# Shaping a nanobody against an L,D-transpeptidase-like protein

A tryptophan on a strand, with charged residues close by, marks this site on an L,D-transpeptidase-like protein from Pseudomonadota. The structures and every gain or loss in binding are computed predictions, unconfirmed by measurement.

Target: MLAVLLAACSPLQSSSTRTPTIVDAPVSPGRADAILVEKGQRRLSLLQGGRVLKSYKVSLGRNPVGDKLEEGDGRTPEGDYFIDWRKPNSAYYKALHVSYPHRSDYYDAREAGRSPGGAIMIHGLPNKRPNATWMRNIDWTEGCIAVTNTEMDEIWRSVRDGTPIRIVP

Starting nanobody: EVQLVESGGGLVQPGGSLRLSCAASGFTDDDWTDSWVRQAPGKGLEWIGRIGSSGDTNYNPSLKSLVTISRDNSKNTLYLQMNSLRAEDTATYYCARVDEYDDDGDYIWGQGTTVTVSS

Numbering is sequential along each chain and follows no antibody scheme. Each variant is built on the template, the best design so far.

## Valine in place of Thr33, threonine in place of Glu100

Thr33 in CDR1 grazes target Trp85, and Glu100 in CDR3 rests against it. The variant looks like a better binder than the start in the prediction, and becomes the template.

Both new residues lie against Trp85. Binder Glu1 gains a salt bridge to target Arg110, while binder Asn58 loses its hydrogen bond to target Asp161. Compact, branched side chains may suit the indole ring, though neither mutation is tested alone.

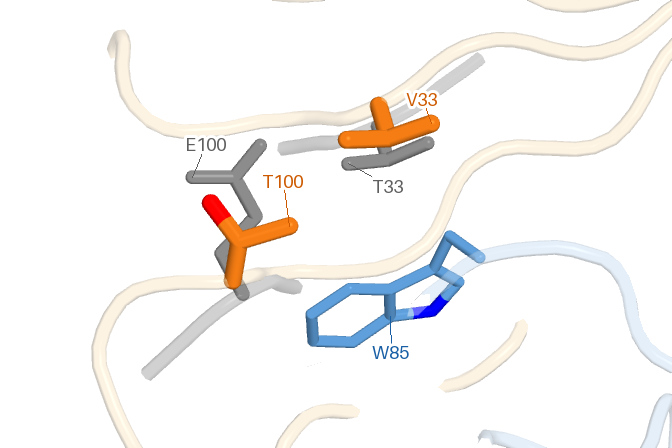
Mutations to Val33 and Thr100 beside target Trp85, with old side chains gray, new ones orange and target residues blue. Throughout, dashed lines are the polar contacts of just the one model drawn; some don't hold up in repeat predictions, and the text doesn't count them.

## Glutamine in place of Thr100

Binder Thr100 leans on target Trp85. With glutamine, predicted binding deteriorates sharply, and no reliable pose emerges. Length alone cannot explain this, since the starting design accommodates glutamate.

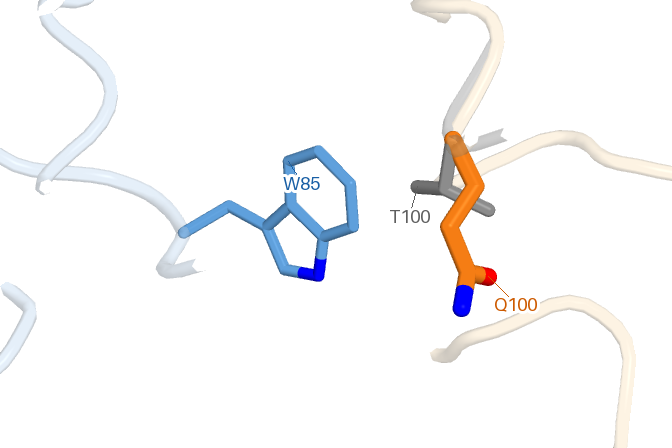
The mutation to Gln100 beside target Trp85.

## Tyrosine in place of Val98, isoleucine in place of Gly105

Consider two CDR3 residues: Val98 contacts target His97, and Gly105 brushes target Ala119. Their replacement badly hurts predicted binding and leaves the pose uncertain. Either larger side chain may crowd the interface.

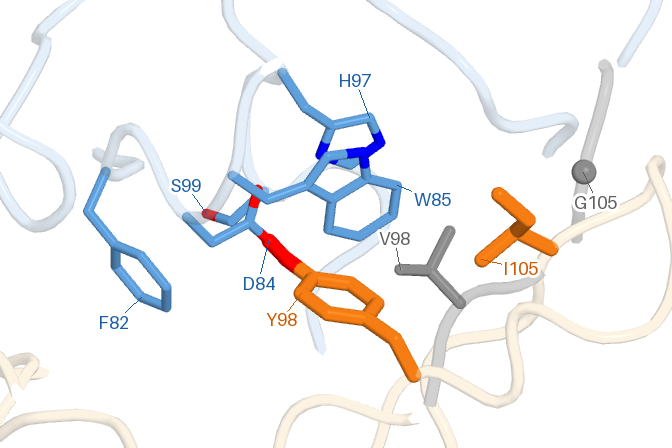
Mutations to Tyr98 and Ile105 near target Trp85 and His97.

## Tyrosine in place of Arg50, phenylalanine in place of Asp103

Arg50 in CDR2 and Asp103 in CDR3 form salt bridges with target Asp161 and Lys87, respectively. The modelled variant looks far worse than the template and has no dependable pose. Neutral rings cannot keep either bridge, a plausible cost.

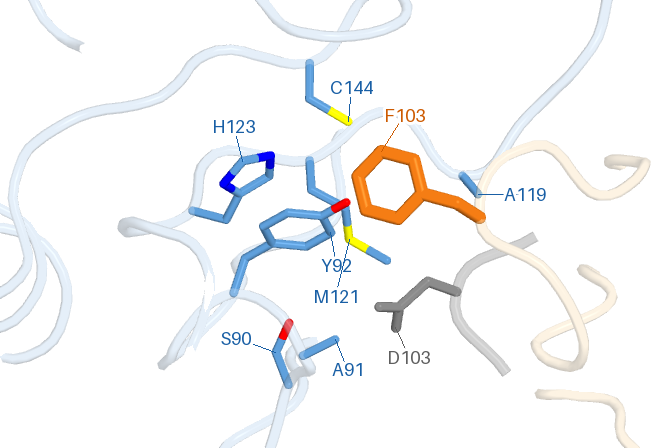
The mutation to Phe103 near target Tyr92 and Met121.

## Tyrosine in place of Asp102, methionine in place of Asp103

In CDR3, Asp102 just reaches target Lys87, the partner of Asp103. For this variant, computed binding falls steeply. No convincing complex forms, perhaps because both negative charges near the lysine disappear.

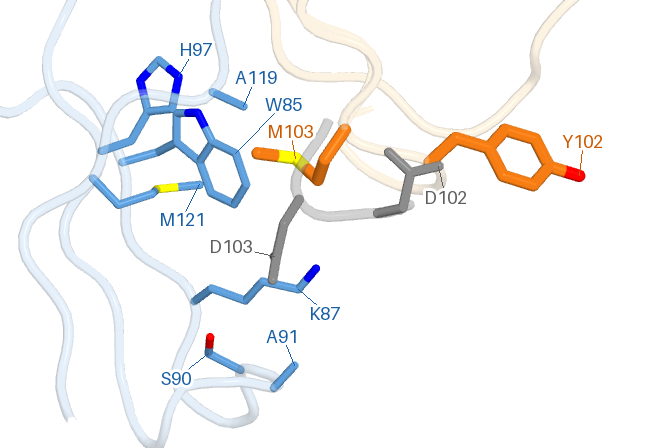
Mutations to Tyr102 and Met103 near target Trp85 and Lys87.

## Serine in place of Asp102

Now take binder Asp102 alone, with its faint contact to target Lys87. Serine hardly changes predicted binding, and the template stays. It finds no lasting partner, suggesting that this position contributes little in this template.

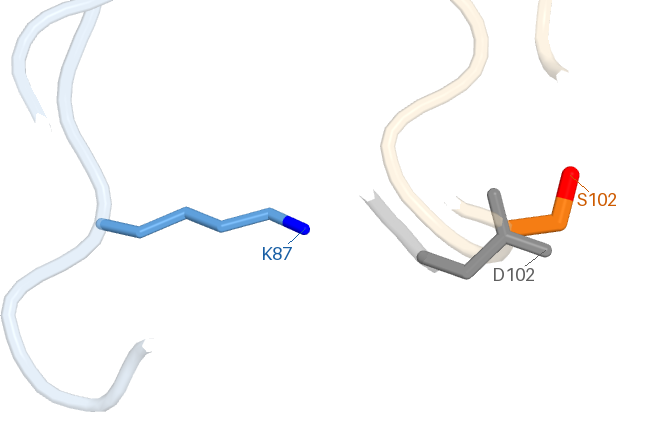
The mutation to Ser102 near target Lys87.

## Phenylalanine in place of Asp29

Asp29 in CDR1 has no stable contact with the target. The variant is predicted to bind worse than the template. Phenylalanine finds no partner either, and binder Tyr107 loses its packing against target Asp84. The local contacts do not explain the result.

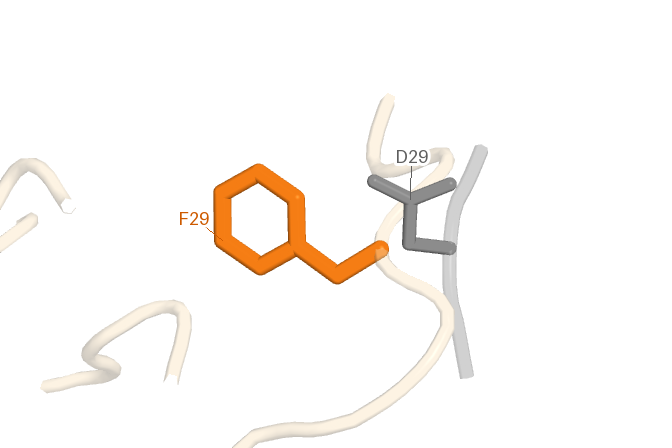
The mutation to Phe29, with the old binder overlaid on the new pose and no target residue nearby.

## Tryptophan in place of Asp103, leucine in place of Ile108

In CDR3, Asp103 pairs with target Lys87, and Ile108 meets Tyr106 on a target helix. Predicted binding deteriorates greatly, without a trustworthy pose. Lost charge, added bulk or altered branching could each be responsible.

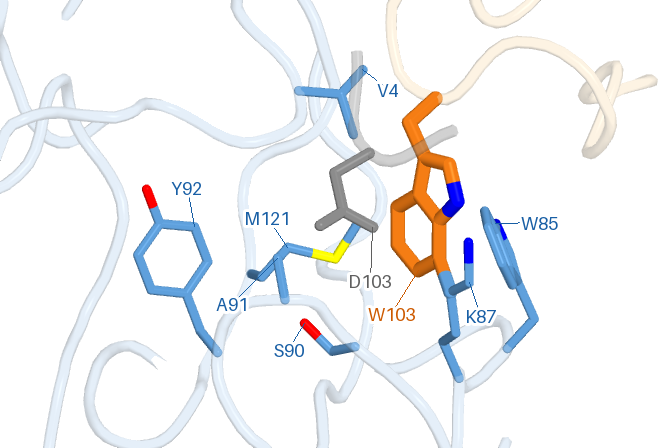
The mutation to Trp103 near target Lys87 and Tyr92.

## Glutamate in place of Tyr107

Let's turn to CDR3's Tyr107, which hydrogen-bonds to target Asp84 and nestles against target His97, Ser99 and Pro101. Glutamate severely hurts predicted binding, leaving the pose unresolved. It probably sacrifices ring packing while bringing a negative charge toward Asp84.

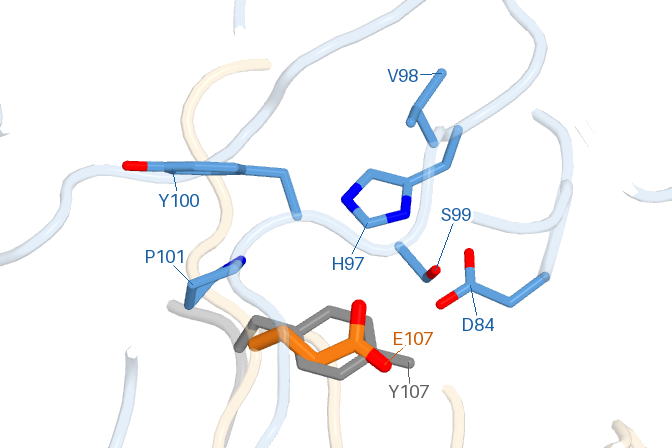
The mutation to Glu107 among target Asp84, His97 and Pro101.

## Tryptophan in place of Tyr107

The same binder tyrosine uses both ring and hydroxyl around target Asp84. The tryptophan variant looks like a much weaker binder in the prediction, with no reliable placement. Aromatic character seems insufficient, so tyrosine's size and hydroxyl probably matter.

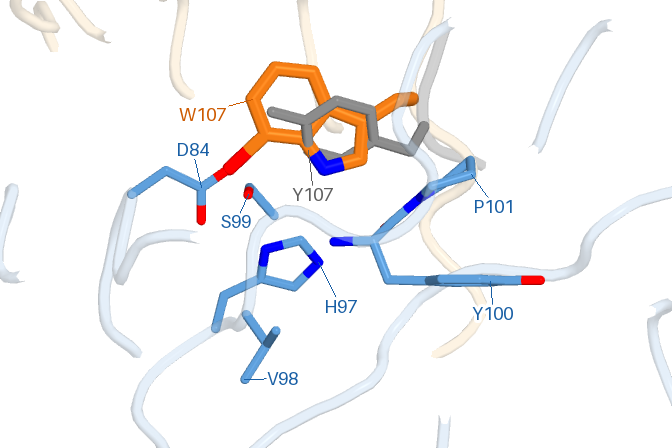
The mutation to Trp107 among target Asp84, His97 and Pro101.

## Glutamine in place of Thr100, aspartate in place of Tyr101

In CDR3, Thr100 contacts target Trp85, and Tyr101 skims target Lys87. Computed binding drops steeply, and the pose is uncertain. Glutamine alone does as much, so the aspartate's effect cannot be read.

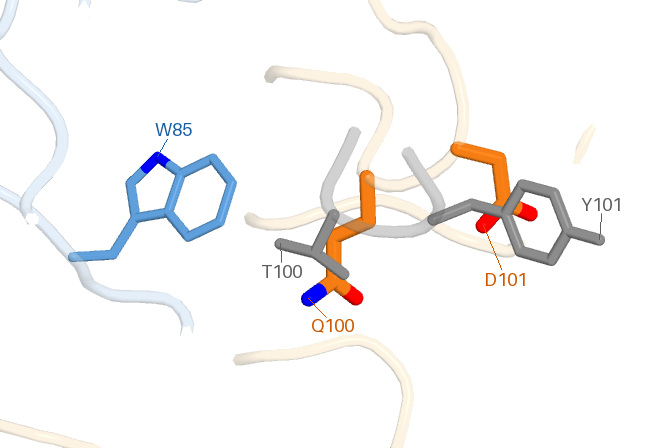
Mutations to Gln100 and Asp101 near target Trp85.

## Tyrosine in place of Val33, glutamate in place of Ile108

Consider binder Val33 and Ile108, which sit against target Trp85 and Tyr106, respectively. These mutations greatly hurt predicted binding and yield no credible pose. Crowding at the tryptophan or charge at a hydrophobic contact could explain it.

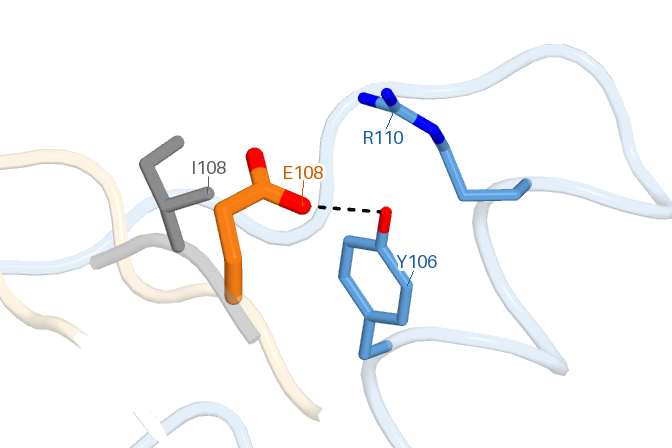
The mutation to Glu108 near target Tyr106 and Arg110.

## Alanine in place of Asn58, lysine in place of Asp104

Asn58 in CDR2 lightly touches target Asp161, as Asp104 in CDR3 does target Ala119. The modelled variant looks like a better binder, and both mutations enter the template.

Both new residues make only slight contact. Binder Gly105 gains a backbone hydrogen bond with target Ala119, while some contacts with target Arg110 and Phe82 disappear. The loop may settle more favorably, but the credit cannot be divided.

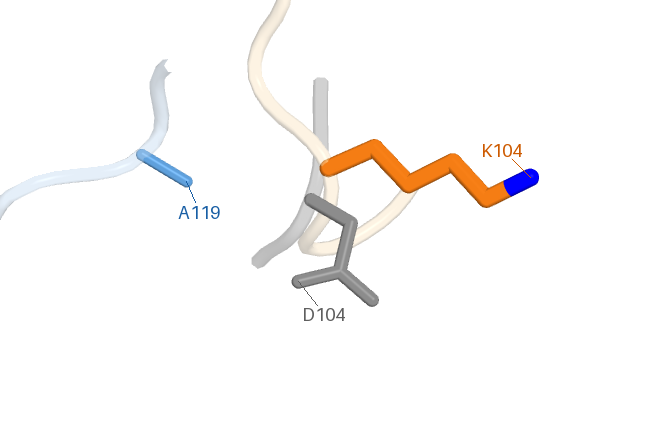
The mutation to Lys104 beside target Ala119.

## Serine in place of Val98

In this template, binder Val98 rests on target Trp85. With serine, predicted binding improves greatly, and the variant becomes the template.

Ser98 keeps that packing and hydrogen-bonds to target Trp85 and His97, so a small hydroxyl-bearing side chain seems to suit their ring nitrogens. Other CDR3 contacts rearrange: the Thr100 backbone bonds to target Lys87, while Asp103 gives up its bridge to that lysine.

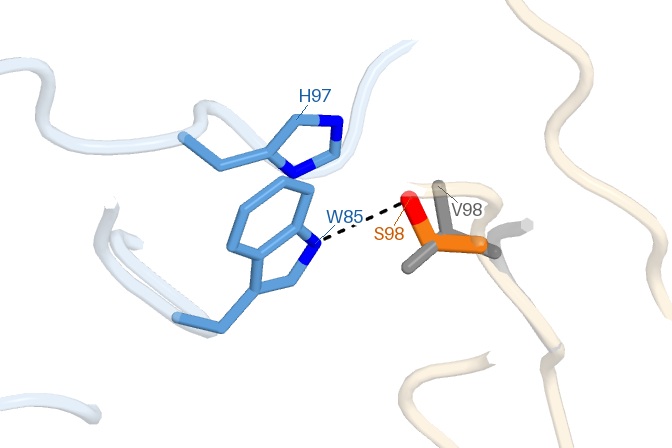
The mutation to Ser98 beside target Trp85 and His97.

## Aspartate in place of Thr100, glutamate in place of Asp103

Take binder Thr100, touching target Trp85 and Lys87, and binder Asp103, now hydrogen-bonded to target Tyr92. Replacing them hurts predicted binding.

Asp100 trades the backbone bond to Lys87 for a salt bridge, and Glu103 bonds to target Ser90 instead of Tyr92. Neighboring loop residues lose packing, which may outweigh the new charge pair.

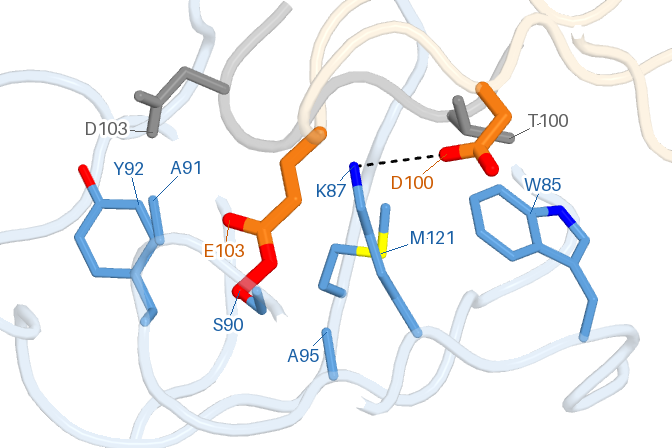
Mutations to Asp100 and Glu103 near target Lys87 and Tyr92, with the old binder overlaid on the new pose.

## Glutamate in place of Asp102, isoleucine in place of Asp103

Binder Asp102 now bridges to target Lys87 and hydrogen-bonds to target Ser90 and the Ala91 backbone, while binder Asp103 holds target Tyr92. The variant looks neither better nor worse in the prediction, and is not kept.

Glu102 preserves those polar bonds, whereas Ile103 only grazes Tyr92. The acid at 102 may therefore matter more.

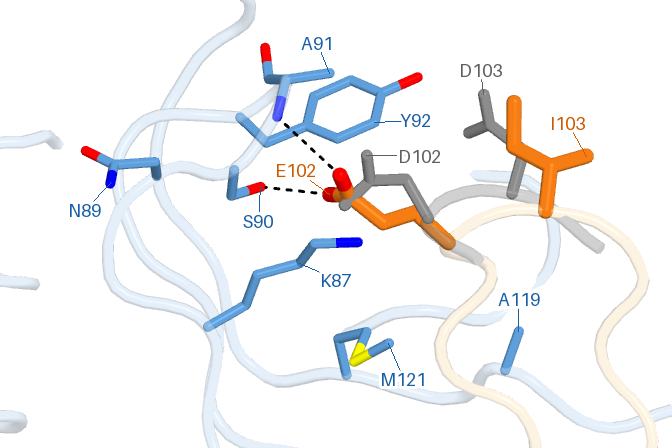
Mutations to Glu102 and Ile103 near target Lys87, Ser90 and Tyr92.

## Asparagine in place of Ser35, tyrosine in place of Asp102

Ser35 in CDR1 brushes target Asp84, and binder Asp102 engages target Lys87, Ser90 and Ala91. For this variant, predicted binding deteriorates sharply.

The pose shifts. Asn35 hydrogen-bonds to Asp84, but Tyr102 has no stable partner, and binder Asp103 releases target Tyr92. Losing the carboxylate's bonds is a likely cause, though asparagine may contribute.

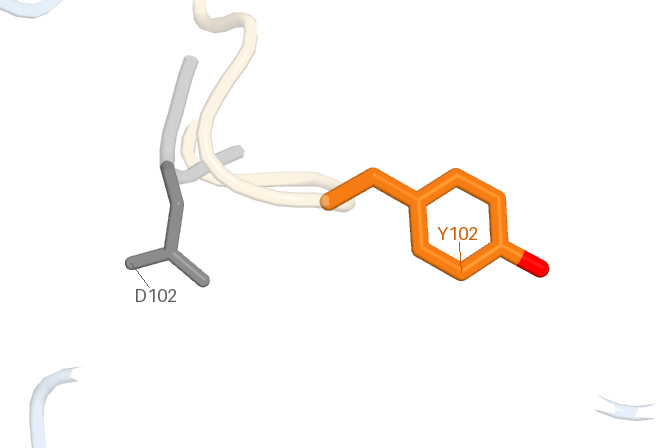
The mutation to Tyr102, with the old binder overlaid on the new pose and no target residue nearby.

## The resulting design and what the target wants

The best design carries Val33, Ala58, Ser98, Thr100 and Lys104, the last now forming a salt bridge with target Glu71. It is predicted to bind far better than the start, with a confidently modelled interface.

Final nanobody: EVQLVESGGGLVQPGGSLRLSCAASGFTDDDWVDSWVRQAPGKGLEWIGRIGSSGDTAYNPSLKSLVTISRDNSKNTLYLQMNSLRAEDTATYYCARSDTYDDKGDYIWGQGTTVTVSS

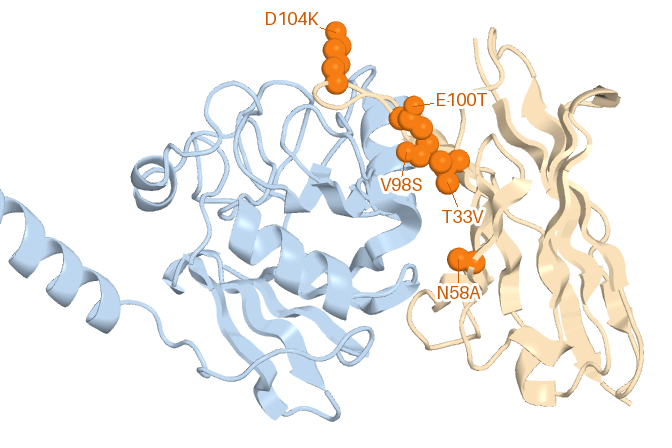
The final complex, with the target pale blue, the binder pale orange and mutated side chains as orange spheres.

The predictions favor compact binder residues around target Trp85: valine at 33, threonine at 100 and, most clearly, a hydrogen-bonding serine at 98. They favor tyrosine at binder 107 against target Asp84 and, in the final loop arrangement, an acid at 102 facing target Lys87 and Ser90.

Around these, binder Arg50 pairs with target Asp161, binder Leu45 and Trp47 cover target Phe82, and binder Ile108 and Trp109 meet the target helix, although none is tested alone.

The predictions argue against glutamine at binder 100, glutamate or tryptophan at 107, and phenylalanine at 29. Aromatic replacements at 33, 50, 98, 102 and 103 also look best avoided, though that evidence comes only from paired mutations.